Interviewer: The target is an integrase catalytic domain-containing protein from Enterobacterales, with this sequence: MCGRRFRTFNVVDDFNREALAIEIDLGLPAARVIRVLERIIDQRGYPIKLRMDNGPEFISTALADWAEKHDIHLEFIQPGTPTQNAYVERFNRTYREEILNRYVFKTLNHVRQLTHDWIHQYNKERPHDSLDDMTPWEYSEKYRVSETLV

The starting minibinder is: PTIDDLLAVMNEEERAILRLLIEKTNGKVVEAFLKYGHLQYKDERSDEEDEKILEFYDVAAQYIDEDDEELKAAFSELHDRGDILLERLKKANQ

Predicted starting complex, target first:
């Protein structure tokens, strides 16, 4: 990498702890964020609420209009305070430690490939105590839950 | 495509935002957007395309004053709505 910092947009299912997306780019315009969310929704249905921090990519008229159009409630979490979802913070730390801090990257596509493989391993091969020692995939299959319909 | 072409497909609110960008960056950010901005909205990019997008963000970093909140907001609007604007340009040239 040329020394520029890249951005990540991480989406985790709060129910089954599944990693739904980790999007990596130099910038994350609302159109990219929306496209990631739309891919998730196409597979899993519309959420009732999205909980997000106040990062610049999430403070956007386009994202707010999109959320209103689809009846999705946007809830912003203040930076530097204990998150209402401590699991998301642990998820982000785990990904950072195992991928972002472990490797020296030459290209964004290298980060994307490692991340793609990591998501697969995380969801299908990593048991969680909070899921009765099941992986997110096993838990989802056993308790198949959708909070949204399209 | 030119800056005038882009203005022609925008509504009044969008034009006000773009004119602010043009004025404060001597048109450089909008020119870079027209040249490379479409790559931001491409789902899969080659390493070469990632390097080209870096040029757009470098121009933005050079000309967008971090202390100018209005300019930052205008850039954010272009950045966030750029895919729609580029689609309108494509249709206008068809």
């Amino acid at each position: 990498m040329c020394g520029r910092r890249f951005r990540t947009f991480n989406v985790v299912d709060d129910f089954n702890r599944e990693a739904l997306a980790i999007e990596i780019d130099l910038g994350l315009p609302a159109a990219r964020v929306i496209r990631v969310l739309e891919r998730i929704i196409d597979q899993r249905g519309y959420p009732i609420k999205l909980r997000m921090d106040n990062g610049p990519e999430f403070i956007s008229t386009a994202l707010a209009d999109w959320a209103e159009k689809h009846d999705i409630h946007l809830e912003f979490i203040q930076p530097g305070t204990p998150t209402q979802n401590a699991y998301v913070e642990r998820f982000n730390r785990t990904y950072r430690e195992e991928i972002l801090n472990r490797y020296v990257f030459k290209t964004l596509n290298h980060v994307r490939q490692l991340t793609h493989d990591w998501i697969h391993q995380y969801n299908k091969e990593r048991p969680h105590d909070s899921l009765d020692d099941m992986t997110p995939w096993e838990y989802s299959e056993k308790y198949r839950v959708s909070e949204t319909l399209v | 495509p030119t800056i005038d072409d882009l203005l022609a497909v925008m509504n009044e609110e969008e034009r006000a935002i773009l004119r602010l960008l043009i004025e404060k960056t001597n048109g450089k950010v909008v020119e870079a957007f027209l040249k490379y901005g479409h790559l931001q909205y491409k789902d899969e990019r080659s390493d070469e395309e990632d390097e080209k997008i870096l040029e757009f963000y470098d121009v933005a970093a050079q000309y967008i004053d971090e202390d100018d909140e209005e300019l930052k907001a205008a850039f954010s609007e272009l950045h966030d709505r750029g895919d729609i604007l580029l689609e309108r340009l494509k249709k206008a040239n068809q």

Designer: Every structure and outcome here is a computed picture of the interface, and none is a laboratory measurement.

Interviewer: The first step is Tyr57Val, in the binder's fourth helix. How does it fare?

Designer: It comes out behind the starting design, our reference. Tyr57 lies against the target's Leu26 and Gly27, and with valine the binder has no reliable placement. A short, branched side chain probably cannot reach that loop.

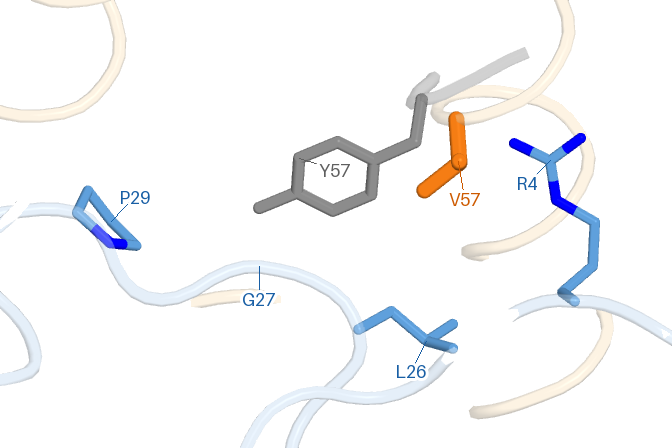
Tyr57Val near target Leu26 and Gly27, with the old side chain gray, the new one orange and target residues blue. The close-ups each come from a single predicted structure, whose polar contacts are dashed; the discussion ignores those that don't recur across predictions.

Interviewer: What about Asp47Glu, in the same helix?

Designer: It is predicted to be very damaging. Asp47 rests on target Thr107 and hydrogen-bonds to Asn109, whereas glutamate leaves the binding mode uncertain. The charge is unchanged, so the extra length is the likely problem.

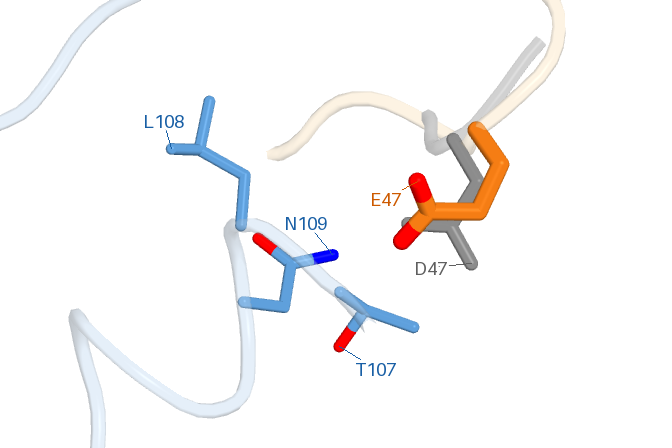
Asp47Glu beside target Thr107, Leu108 and Asn109.

Interviewer: And Leu54Tyr in helix four, with Asp80Tyr in helix five?

Designer: The calculation disfavors the pair. Leu54 touches target Arg4 and Leu26, while Asp80 hydrogen-bonds to the target's Ala30 backbone and Ser60. With both tyrosines, no clear arrangement emerges. Either ring could be too bulky.

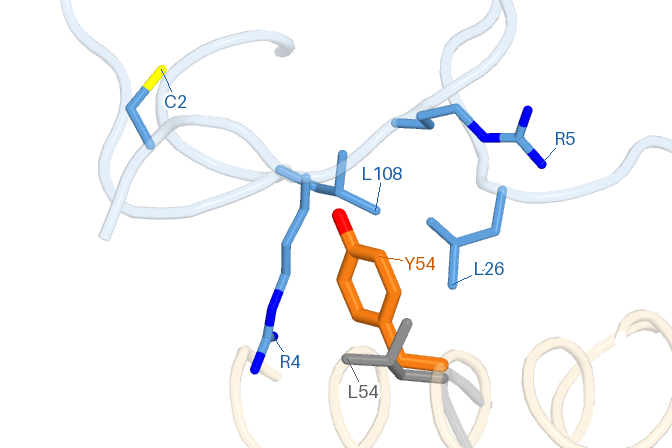
Leu54Tyr among target Arg4, Arg5 and Leu26.

Interviewer: How do Asp47Leu and Asp50Glu do together, both in helix four?

Designer: They fall far behind in the prediction, and the binder's position becomes unclear. Leucine cannot make Asp47's hydrogen bond to target Asn109. Asp50 meets target Leu108 and forms a salt bridge with Arg112, a fit that longer glutamate may disturb. Their effects cannot be separated.

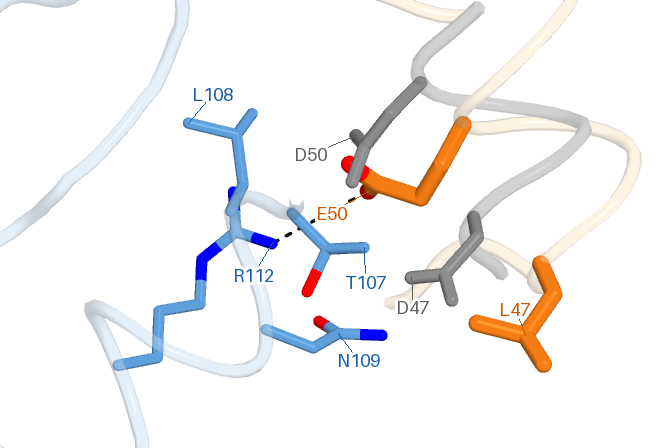
Asp47Leu and Asp50Glu with target Thr107, Leu108, Asn109 and Arg112.

Interviewer: What does Asp80Asn do alone?

Designer: It comes out ahead and becomes the reference. Asparagine keeps the hydrogen bond to the target's Ala30 backbone, and now rests against Ser60 instead of hydrogen-bonding to it. Binder Asp43 also settles against target Arg35. This site seems to prefer a neutral group of aspartate's size, perhaps because it sheds water more easily.

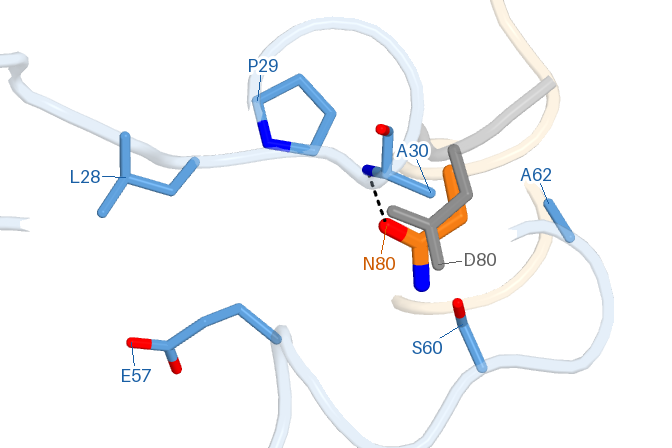
Asp80Asn near target Ala30 and Ser60.

Interviewer: Then Leu54Glu, with Asp83Ile in helix five?

Designer: The pair is predicted to be tolerated, with no gain, so the reference stands. Glu54 still touches target Leu26, and Ile83 keeps the aspartate's contact with target Ala31, suggesting some latitude at both positions. Binder Asp43 and Asn80 lose their packing against target Arg35 and Ser60, respectively.

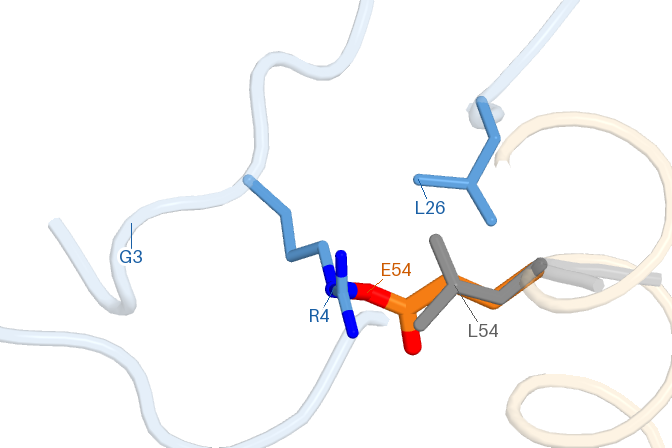
Leu54Glu beside target Gly3, Arg4 and Leu26.

Interviewer: What happens with Asp58Ile, in helix four, plus Asn80Tyr?

Designer: The calculation strongly disfavors them and cannot place the binder reliably. Asp58 has no consistent partner in this reference, while Asn80 holds the target's Ala30 backbone. That makes tyrosine the likelier culprit, though it is not isolated.

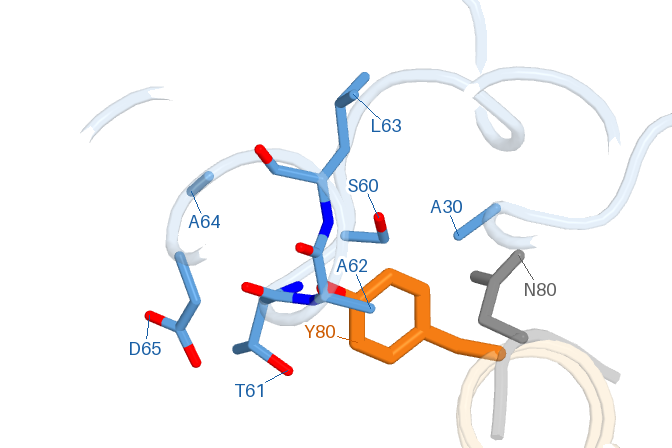
Asn80Tyr laid onto the earlier design's pose, near target Ala30, Ser60 and Ala62.

Interviewer: And Gln40Phe, in helix three?

Designer: That mutation comes out behind. Gln40 touches target Pro29 and hydrogen-bonds to the Gly27 backbone, while its own backbone bonds to target Arg32. Phenylalanine only grazes target Asp25 and Arg32, although binder Ile53 gains contact with target Leu26. The large ring may fit poorly here.

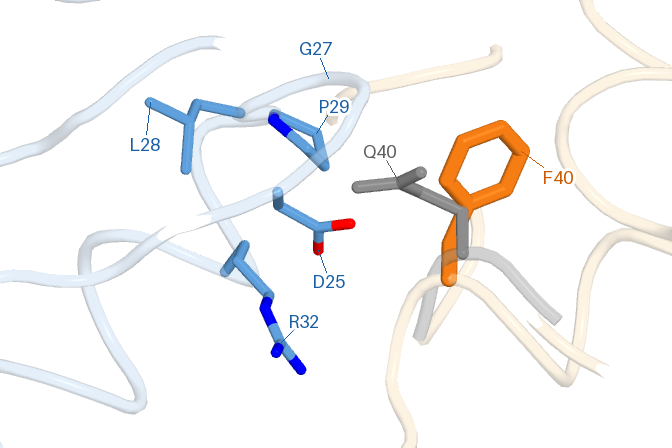
Gln40Phe with target Asp25, Gly27, Pro29 and Arg32.

Interviewer: How about Asp50Tyr, with Ser76Ile in helix five?

Designer: Together they are predicted to be highly damaging, leaving the complex ill-defined. Ser76 merely brushes target Pro56, whereas Asp50 pairs with target Arg112. Trading that charge for a bulky ring is a plausible cause, but isoleucine may contribute.

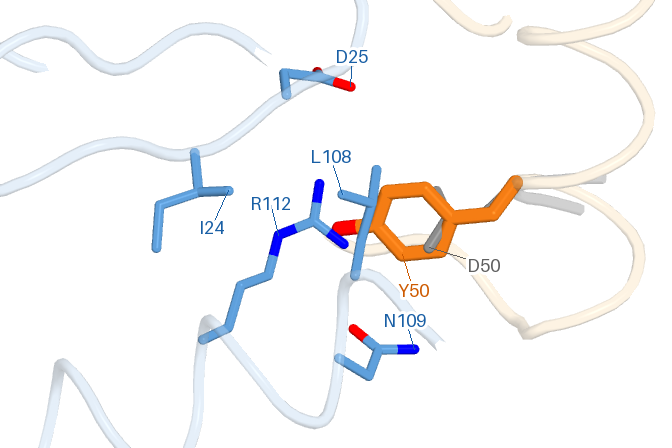
Asp50Tyr laid onto the earlier design's pose, near target Asp25, Leu108 and Arg112.

Interviewer: What comes of Ile53Val, in helix four?

Designer: The calculation favors it, making this the new reference. Isoleucine only skims target Leu26, while the smaller valine sits against it. Binder Asp58 gains a salt bridge to target Arg5, though Asn80 loses contact with target Ser60. Removing a methyl group may let the helix settle closer.

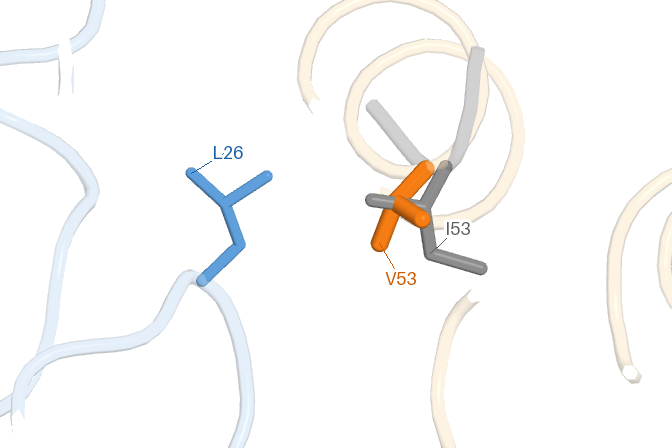
Ile53Val beside target Leu26.

Interviewer: And Glu77Gln, in helix five?

Designer: It comes out about level and is not carried forward. Neither side chain touches the target consistently, which probably explains why removing the charge matters so little.

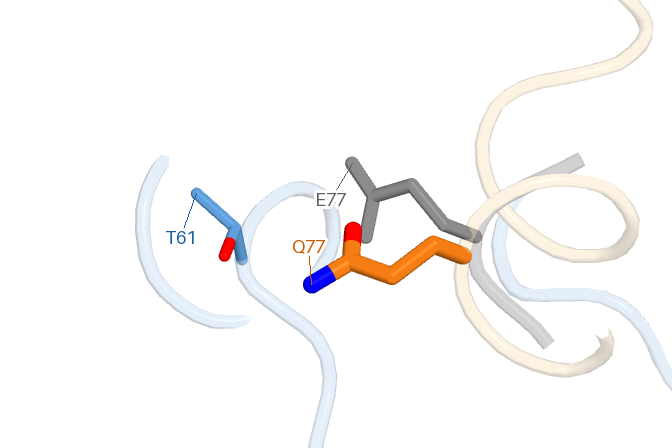
Glu77Gln with target Thr61.

Interviewer: How does Asn80Met compare?

Designer: It lands far behind the reference in the prediction. Asn80 nestles against target Ala30 and hydrogen-bonds to its backbone, while methionine yields no dependable binding mode. A longer, nonpolar side chain probably cannot replace the short polar one.

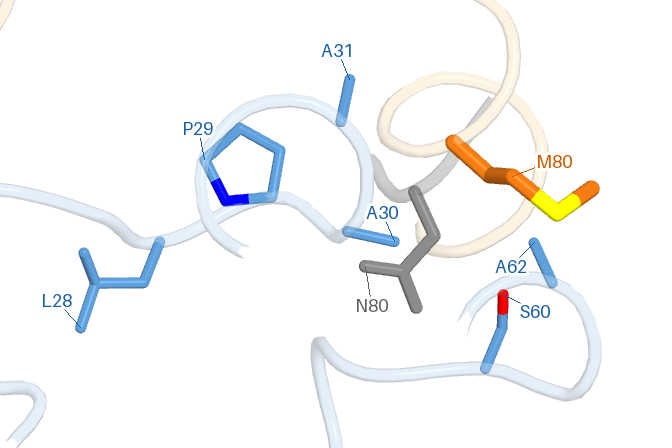
Asn80Met near target Pro29, Ala30 and Ser60.

Interviewer: What about Gln40Ile, together with Glu51Leu in helix four?

Designer: This step is predicted to be advantageous, and both mutations enter the reference. Position 40 exchanges its backbone hydrogen bond to target Arg32 for light touches on Asp25, Pro29 and Arg32. Glu51 contacts target Met1, while leucine finds no regular partner. These contacts do not explain the gain, and neither mutation can take sole credit.

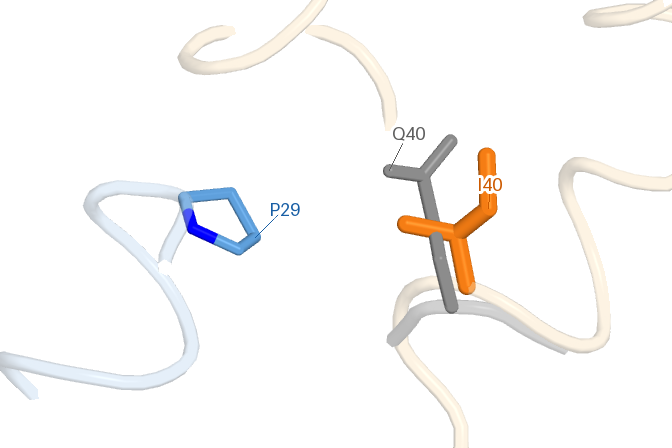
Gln40Ile beside target Pro29.

Interviewer: Then Tyr41Phe, in helix three, with Asn80Phe?

Designer: They are heavily disfavored. Like tyrosine, Phe41 touches target Pro29 and bonds through its backbone to Arg35. Phe80 still meets target Ala30 and Ser60 but loses the hydrogen bond to Ala30. Binder Ile40 gains a backbone bond to target Arg32. The loss at position 80 would fit the methionine result, though the missing tyrosine hydroxyl could matter too.

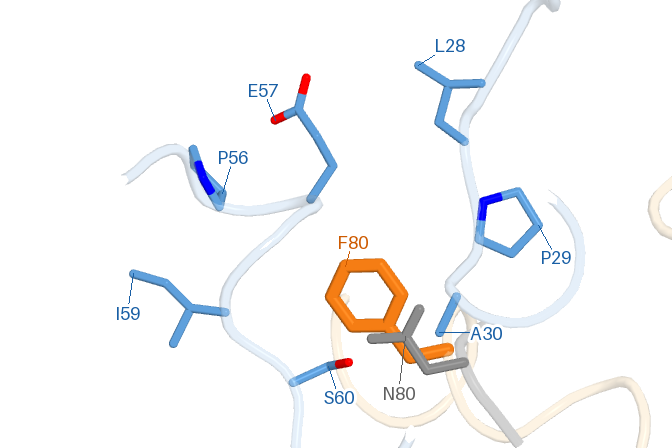
Asn80Phe among target Pro29, Ala30 and Ser60.

Interviewer: What does His79Arg do, in helix five?

Designer: It is predicted to do severe damage. Histidine lies against target Gly27 and Pro29, whereas arginine scarcely reaches Pro29. A compact ring seems to suit this loop better than a long, flexible chain.

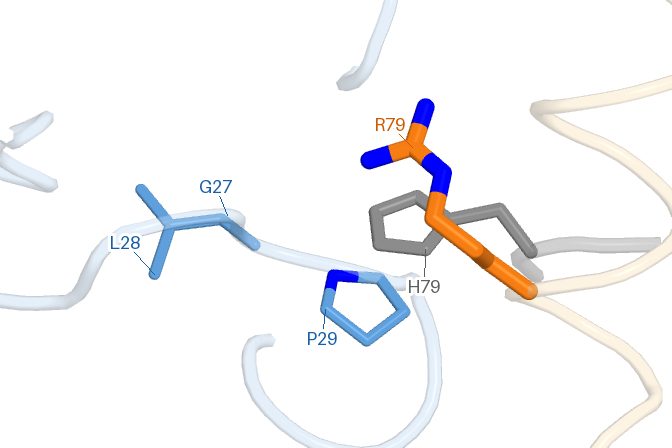
His79Arg with target Gly27, Leu28 and Pro29.

Interviewer: And Tyr57Phe?

Designer: The prediction puts it behind. The ring still covers target Leu26 and Gly27, but binder Tyr41 loses its backbone hydrogen bond to target Arg35. The hydroxyl appears to matter, although the local contacts do not show why.

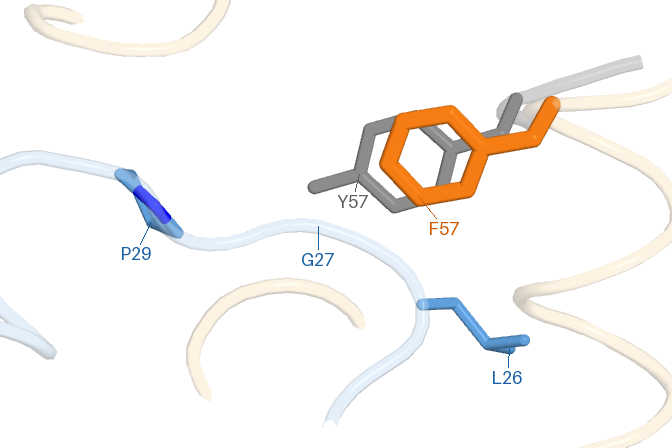
Tyr57Phe beside target Leu26, Gly27 and Pro29.

Interviewer: How does Asp50Met fare?

Designer: It is strongly disfavored, and the binder's placement becomes doubtful. Methionine might cover target Leu108 as aspartate does, but it cannot form the salt bridge to Arg112. That pairing seems to outweigh any repulsion between binder Asp50 and nearby target Asp25.

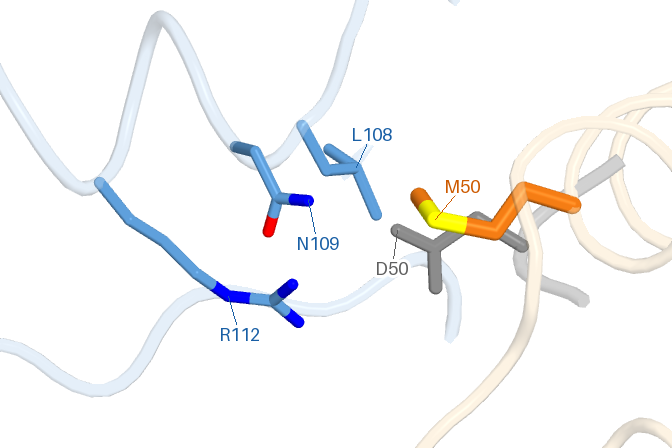
Asp50Met near target Leu108, Asn109 and Arg112.

Interviewer: What about Asp43Ser, in the loop after helix three, with His79Gln?

Designer: The combination comes out behind. Serine still touches target Arg35 but loses Asp43's salt bridges to Arg35 and Arg39 and its backbone bond to Arg32. Gln79 gives up target Gly27 and only brushes Pro29. Binder Ile40 gains a backbone bond to target Arg32, apparently too little to compensate. Either mutation could be responsible.

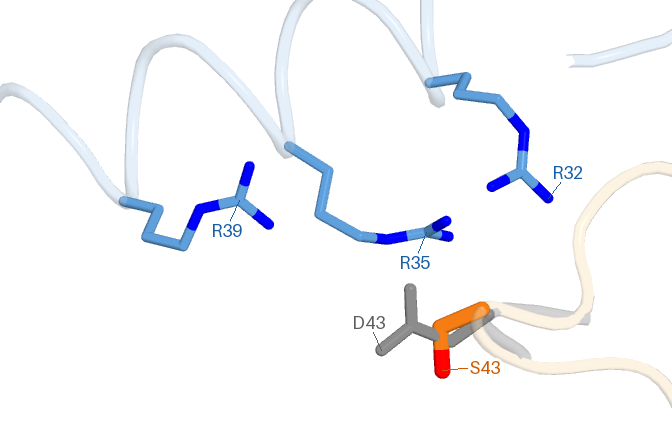
Asp43Ser with target Arg32, Arg35 and Arg39.

Interviewer: Which design ranks highest overall?

Designer: The one carrying Gln40Ile, Glu51Leu, Ile53Val and Asp80Asn, which comes out far ahead of the start and has a confidently predicted interface: PTIDDLLAVMNEEERAILRLLIEKTNGKVVEAFLKYGHLIYKDERSDEEDLKVLEFYDVAAQYIDEDDEELKAAFSELHNRGDILLERLKKANQ

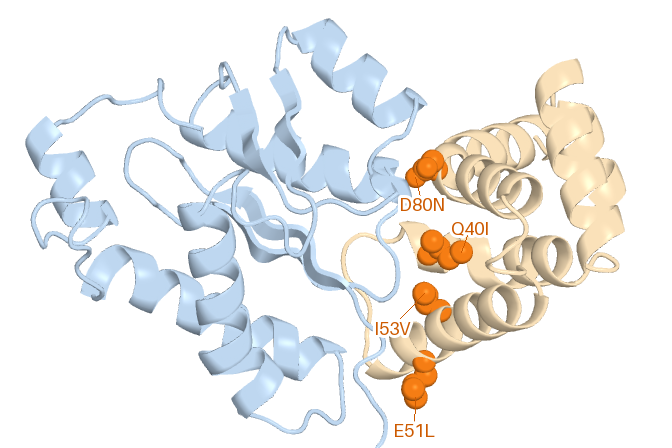
The final complex, with the target pale blue, the binder pale orange and side chains that differ from the start as orange spheres.

Interviewer: So what does this target want from a binder?

Designer: The predictions favor close packing over the target loop from Leu26 to Pro29, supplied by binder Tyr41, Val53, Leu54, Tyr57 and His79. They prefer valine to isoleucine at 53, tyrosine with its hydroxyl at 57 and histidine's ring at 79. Position 80 does best with a short, neutral polar side chain that hydrogen-bonds to the target's Ala30 backbone.

Around that patch, they favor short acidic side chains. Binder Asp43 pairs with target Arg35 and Arg39, Asp50 with target Arg112, and Asp58 with target Arg5, while Asp47 hydrogen-bonds to target Asn109. Binder Arg45, never varied, adds a salt bridge to target Asp25.

The calculations argue against lengthening Asp47, removing the charge at 50, or putting large hydrophobic groups at 80. There appears to be more freedom at 77, and perhaps at 54 and 83.